How do you hold on to a protein surface that is partly oily and partly charged? That is the problem posed by our target, a DUF5655 domain-containing protein from the Parcubacteria group. Its strands display phenylalanine, isoleucine and valine, with arginines and a loop rich in serine and glycine nearby. A binder has to cover the nonpolar atoms while compensating any polar group it takes away from water.

Here is the target: MRITFQSQENIQNIMRHCGYFFIKQEQNELAFVRPLSSAGSGYPRFHIYVNMEKFPHETQINLHLDQKKPVYRGTTAHSGEYEGEIVEKETKRIKQILGL

And here is the starting minibinder, 93 residues long: QLSLREQFRGMRAFIKDEAKEIDDPKEFIDIIKNLKNTFKYWDFDEYPEAKTLRSIKDVTKKYYEKFKKAGKVPEKTLKDFQSELEKLIKKLN

Predicted complex (target, then binder):
Amino acid sequence: MRITFQSQENIQNIMRHCGYFFIKQEQNELAFVRPLSSAGSGYPRFHIYVNMEKFPHETQINLHLDQKKPVYRGTTAHSGEYEGEIVEKETKRIKQILGL
Amino acid sequence: QLSLREQFRGMRAFIKDEAKEIDDPKEFIDIIKNLKNTFKYWDFDEYPEAKTLRSIKDVTKKYYEKFKKAGKVPEKTLKDFQSELEKLIKKLN
């Protein structure tokens, strides 16, 4: 899921307000994570990749759900639609925080 | 929208999982370095929990330096890191 917007604000501050932790940068791409569970496992978790190549004229957030490699084959086969709903909800939450 | 406690419990859980999943200790240590460096962008005085947040930063830096010096991630050192983080995270709202 992609979110495209324009802002001169520091991307790490934006992502912090969305609840994401910065984990690495490779050139113009920054990677962030937000675990959905706080109780004991860091999975499932969101990964965000931010492309800053066109900053400040354009910022691209690419949002992915990482469910860890499933131990059960059926979980992967059935999770595609469920993952879509979870990713869509997170996309809406981020857009709301960004004022989009 | 996430509480600070929820955010940092997520961070702690992420660290635990990455320690198990990453084969190359240098890759894990670099992730801890980046987590430590993120605090440079925080204005802790904006938060009622400023003292606790500074302590979390200091603990993260402390254990980054231990892992860096060792060139690896000893299980006991990781357990100590996890324990110190949990104690501080419990103080967040």

Every structure here, and every gain, loss or tie, is estimated by computation rather than measured. Each design edits the best binder so far, which we call the baseline. I will always identify target residues as the target's; all others belong to the binder.

## Design 1: T38L

We begin in helix 2 with T38L, which is predicted to destabilize the complex severely. T38 only grazes target Q12 and F22, yet with leucine there the model finds no reliable placement for the binder. Perhaps a bulkier, purely nonpolar side chain suits this spot poorly. We keep threonine.

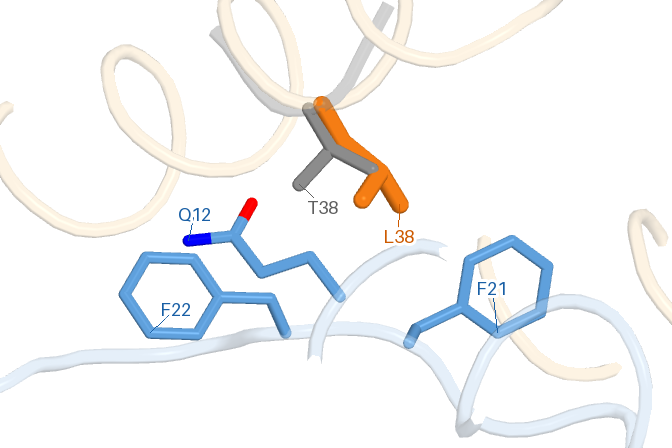
T38L beside target Q12, F21 and F22, with the old side chain in gray, the new one in orange and target residues in blue. Here and below, any dashes link polar atoms that lie close in one sampled model; the text counts only contacts that most of the models share.

## Design 2: Q7R, D17P, E21L

With Q7R, D17P and E21L, all in helix 1, predicted affinity falls steeply. In the baseline, Q7 rests on target G19 and F21, D17 hydrogen-bonds to the backbone of target G42, and E21 hydrogen-bonds to target Y43. The variant has no dependable pose. Proline may distort the helix, and leucine's side chain cannot hydrogen-bond, but we cannot separate the effects.

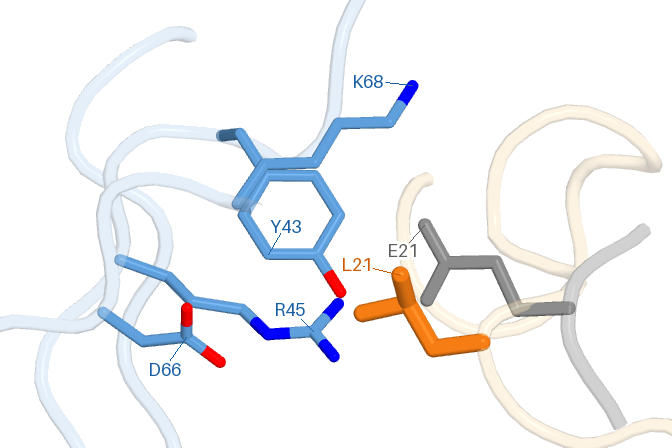
E21L, with the variant laid onto the earlier pose, near target Y43, R45 and K68.

## Design 3: Q7Y

Q7Y makes the modelled interaction much stronger. Where glutamine lies against target G19 and F21, tyrosine lies against target R16 and G19, and F14 replaces F8 in touching target F21. A broad ring plausibly covers the flat surface at a glycine better, while also suiting an arginine neighbour. This becomes our baseline.

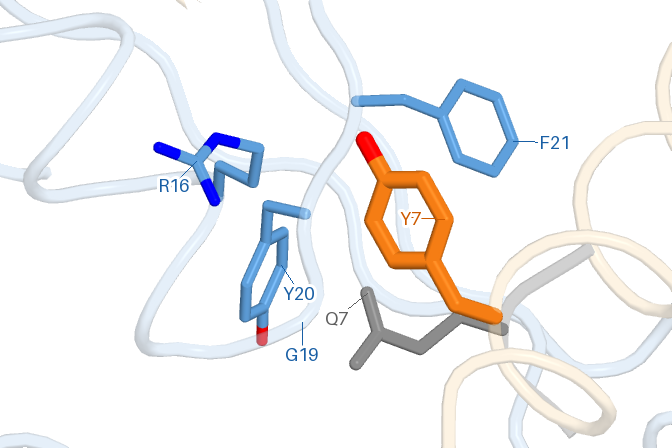
Q7Y among target R16, G19, Y20 and F21.

## Design 4: G10I, I31L, L35Y

The calculation strongly disfavors G10I, I31L and L35Y together. In helix 1, isoleucine presses on target F21, P35 and S38, which glycine hardly reaches. In helix 2, positions 31 and 35 still meet target I23 and F21, respectively. But R9 leaves target S38, and D17 loses its bond to target G42. Added bulk may be nudging helix 1 out of place.

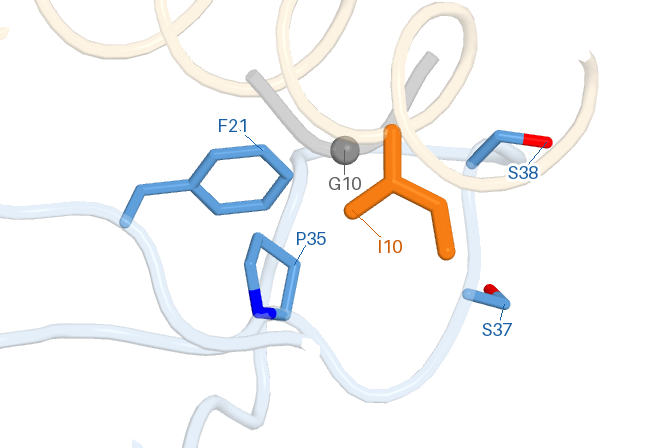
G10I beside target F21, P35 and S38.

## Design 5: W42F

Next comes the loop edit W42F, and predicted affinity falls. Either ring sits against target R16, though the contacts of R9 with target S38 and F14 with target F21 disappear. Tryptophan's larger, electron-rich face is probably the better partner for arginine's positive charge, so W42 stays.

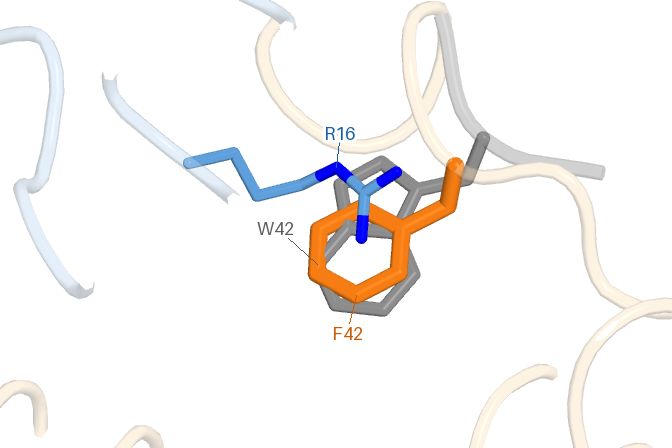
W42F next to target R16.

## Design 6: E6D, Y7H, D17L

A binder carrying E6D, Y7H and D17L is far less likely to bind, by the model. Its placement is uncertain, so we reason from the old contacts of helix 1. E6 merely brushes target S38. Histidine shrinks the ring against target R16 and G19, and leucine cannot reproduce the bond from D17 to target G42. Either loss could matter.

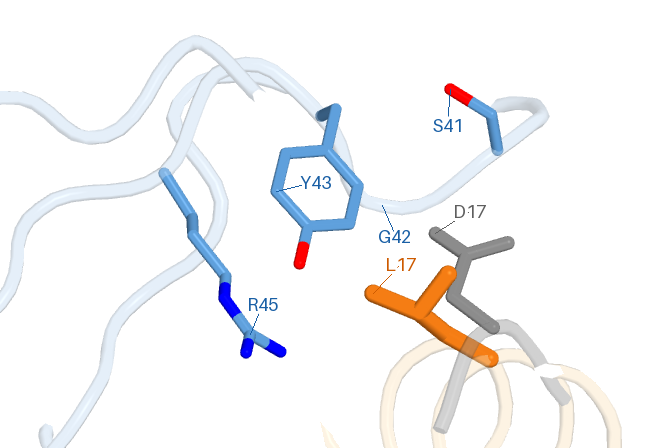
D17L near target S41, G42, Y43 and R45.

## Design 7: L2W, Y7L, E21W

L2W, Y7L and E21W greatly weaken the modelled interaction, leaving no trustworthy pose. In this baseline, L2 in the opening loop touches target G19, Y7 covers target R16 and G19, and E21 forms a salt bridge with target K68. The new tryptophans apparently cannot make up for a lost ring and a lost charge, and may be obstacles themselves.

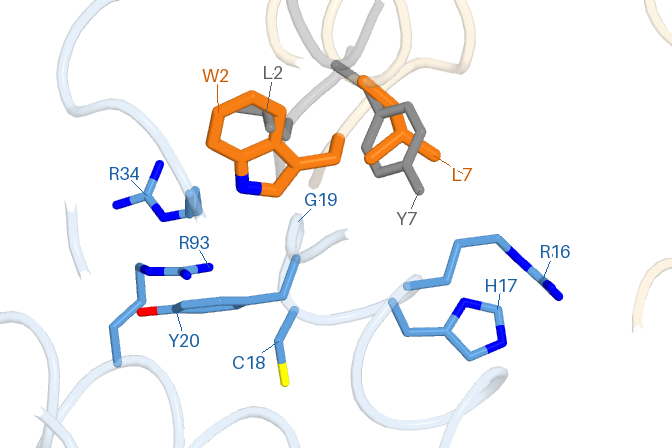
Y7L and L2W with target R16, G19, Y20 and R34.

## Design 8: Q1L, E18R, Y41L

Combining Q1L, E18R and Y41L is predicted to destabilize the complex greatly. Position 1 scarcely reaches the target either way. In helix 1, the salt bridge from E18 to target R45 gives way to neighbouring positive charges, and E21 loses target K68. In helix 2, leucine keeps the contact of Y41 with target Q12 but misses target N10. Repulsion is a likely contributor, though it is not tested alone.

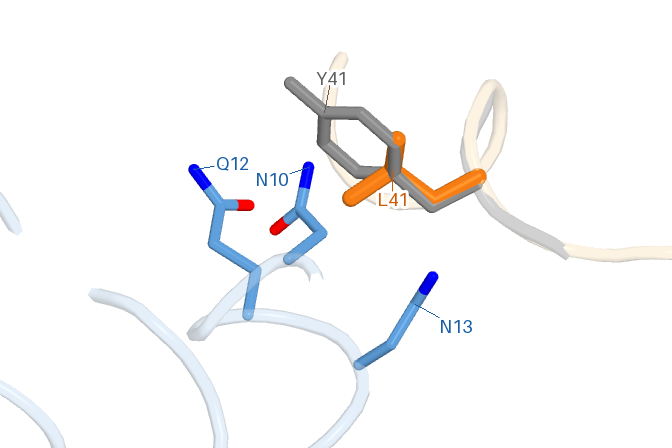
Y41L beside target N10, Q12 and N13.

## Design 9: Q1H, N34Q, Y41N

Predicted affinity falls sharply with Q1H, N34Q and Y41N, and the model cannot place the binder with confidence. Q1 is peripheral, but N34 in helix 2 hydrogen-bonds to the backbone of target I23. Glutamine carries the same amide one carbon farther out and may overshoot. Asparagine at 41 also removes the ring lying on target N10 and Q12.

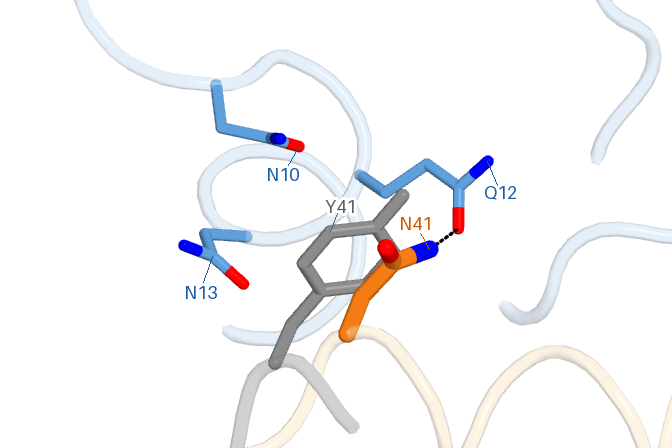
Y41N with target N10, Q12 and N13.

## Design 10: D17Y, E21F, N34L

Now take D17Y, E21F and N34L, a set heavily disfavored by the calculation. The original side chains make polar links to target G42, K68 and I23, respectively, and no convincing pose emerges for their replacements. The likely lesson is that hydrophobic bulk does not readily substitute for well-aimed polar contacts.

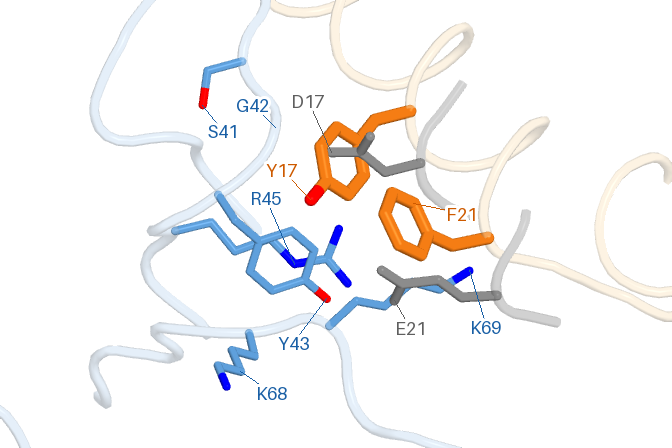
D17Y and E21F near target G42, Y43, R45 and K68.

## Design 11: K72N

K72N leaves predicted affinity essentially unchanged. Neither lysine nor asparagine makes lasting contact with the target from this loop, which fits the neutral result. The baseline keeps K72.

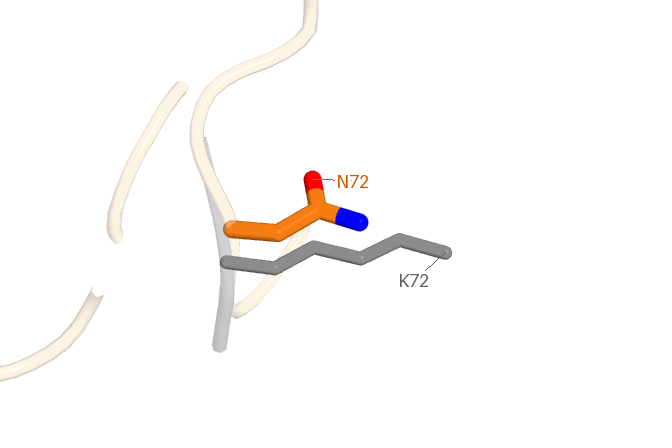
K72N, with no target residue close enough to be drawn.

## Design 12: N34I

With N34I alone, the modelled interaction gets weaker. Isoleucine still lies against target F22 and I23, but the hydrogen bond to the backbone of target I23 is gone. New contacts elsewhere, including a bond from D17 to target S41, do not make up the difference. This suggests that the amide matters beyond the space it fills.

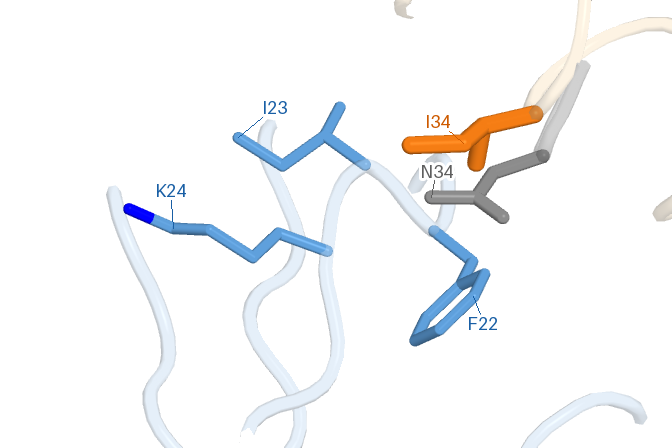
N34I alongside target F22, I23 and K24.

## Design 13: W42Y

W42Y makes the binder much less likely to bind, by the model. Tyrosine still meets target R16, and Y7 gains contact with target F21. As with phenylalanine, a smaller ring may serve the arginine less well, but the contacts do not explain why tyrosine costs more.

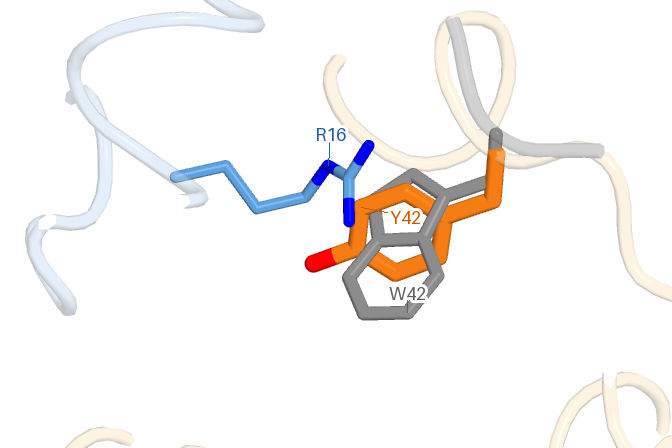
W42Y beside target R16.

## Design 14: I31L, T38N, F81M

With I31L, T38N and F81M, predicted affinity rises. Position 31 stays on target I23, and position 81 in helix 4 has no stable target contact before or after. Asparagine at 38 keeps threonine's contact with target F22, adds a hydrogen bond to that residue's backbone, and reaches target F21, as does Y7.

A polar partner for the strand's backbone is an attractive explanation, and fits leucine's poor showing at 38, but no design isolates T38N. All three edits enter the baseline, joining Q7Y.

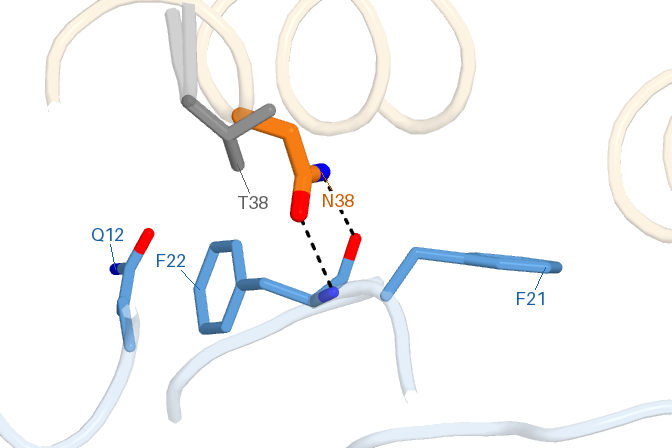
T38N beside target Q12, F21 and F22.

## Design 15: W42Y

On the new baseline, W42Y is strongly disfavored by the calculation. The ring remains on target R16, but N38 loses both its contact with target F21 and its bond to target F22. Tryptophan may therefore also help position the neighbouring helix.

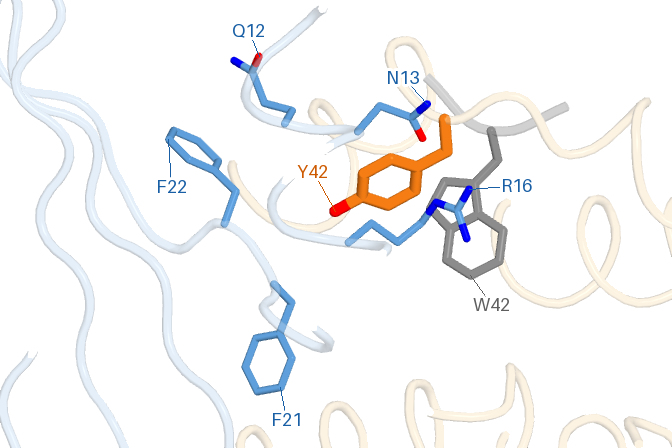
W42Y with target Q12, R16, F21 and F22.

## Design 16: D17Q, E18Y, E21R

The edits D17Q, E18Y and E21R weaken the modelled interaction drastically, and no clear pose remains. Together they strip away the acidic groups that bond to the backbone of target G42 and pair with target R45 and K68. Arginine at 21 could also repel that target lysine.

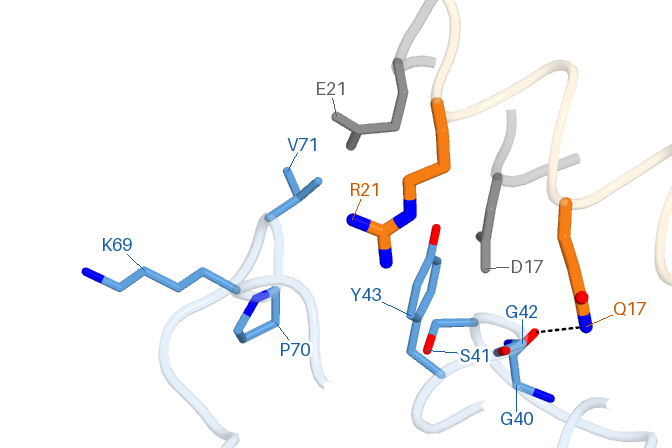
D17Q and E21R near target S41, G42, Y43 and K69.

## Design 17: M11F, L35W, W42Y

M11F, L35W and W42Y bring a large fall in predicted affinity, with the binder's position unresolved. M11 and L35 normally converge on target F21 from helices 1 and 2, so larger rings might crowd it. However, W42Y, facing target R16, is already very costly alone, so we learn little about the other edits.

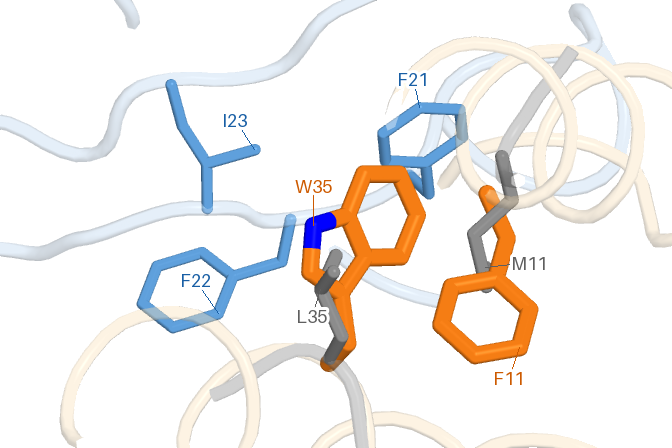
L35W and M11F, with the variant laid onto the earlier pose, near target F21, F22 and I23.

## Design 18: E18W

The single edit E18W is predicted to destabilize the complex severely. It removes the carboxylate paired with target R45, and the model no longer settles on an arrangement. Although tryptophan suits target R16, this arginine seems to call for an acid; the ring may also be too large here.

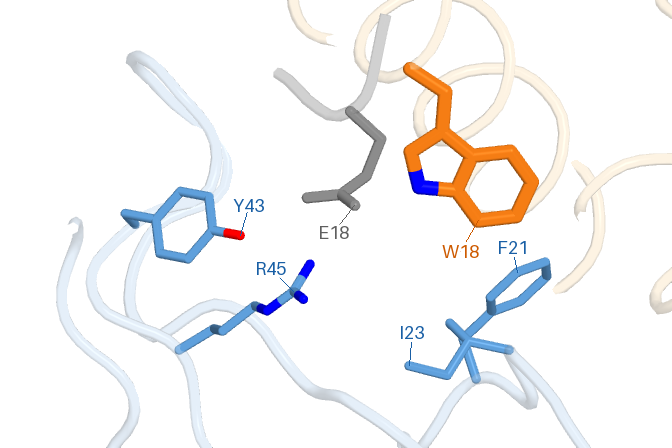
E18W among target F21, I23, Y43 and R45.

## Design 19: R5K, Y7T, R9K

With R5K, Y7T and R9K in helix 1, binding becomes far less likely, by the model. Position 5 still has no persistent target contact, and position 9 stays on target S38. In this baseline, Y7 spans target G19, Y20 and F21 and hydrogen-bonds to the backbone of target Y20. Threonine retains only target F21, which F14 now leaves. Losing the tyrosine is the likeliest cause, although the lysines may contribute.

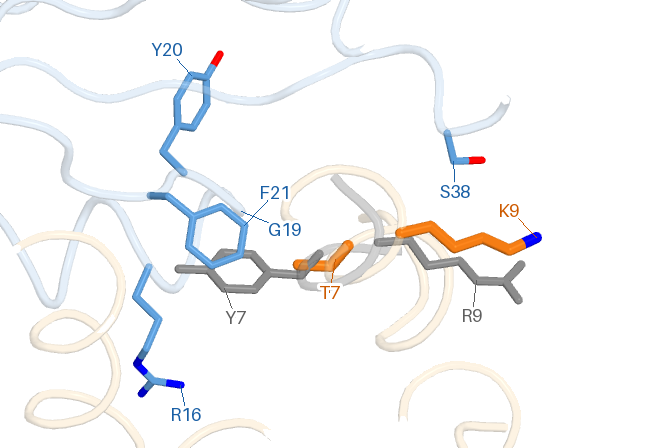
Y7T and R9K with target G19, Y20, F21 and S38.

## What this target wants

The best binder overall is design 14, carrying Q7Y, I31L, T38N and F81M. Its interface is confidently modelled, and its predicted affinity is far above that of the start.

Its sequence is: QLSLREYFRGMRAFIKDEAKEIDDPKEFIDLIKNLKNNFKYWDFDEYPEAKTLRSIKDVTKKYYEKFKKAGKVPEKTLKDMQSELEKLIKKLN

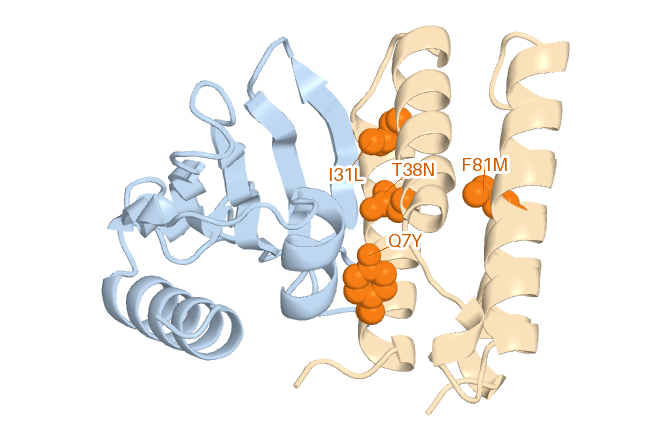
The whole final complex, with the target in pale blue, the binder in pale orange and side chains that differ from the start as orange spheres.

The predictions favor a nonpolar centre, with M11, F14, L31 and L35 covering target F21 and I23. Around it they favor particular rings: tyrosine at 7 along target G19 to F21, the only gain traced to a single edit, and tryptophan at 42 against target R16, which also hydrogen-bonds to Y47. Y41 covers target N10 and Q12, though it is never tested alone.

They also favor matched polar partners. Asparagines at 34 and 38 bond to the backbone of target I23 and F22, with the more direct evidence at 34. Acids at 17, 18 and 21 meet the backbone of target G42 and the charges of target R45 and K68.

What the predictions discourage is a smaller ring at 42, isoleucine at 34, leucine at 38 or tryptophan at 18. Combined edits also caution against removing the other acids or adding bulk around target F21. On this surface, the calculation prefers a binder that covers the oily patch and keeps the polar groups around it paired.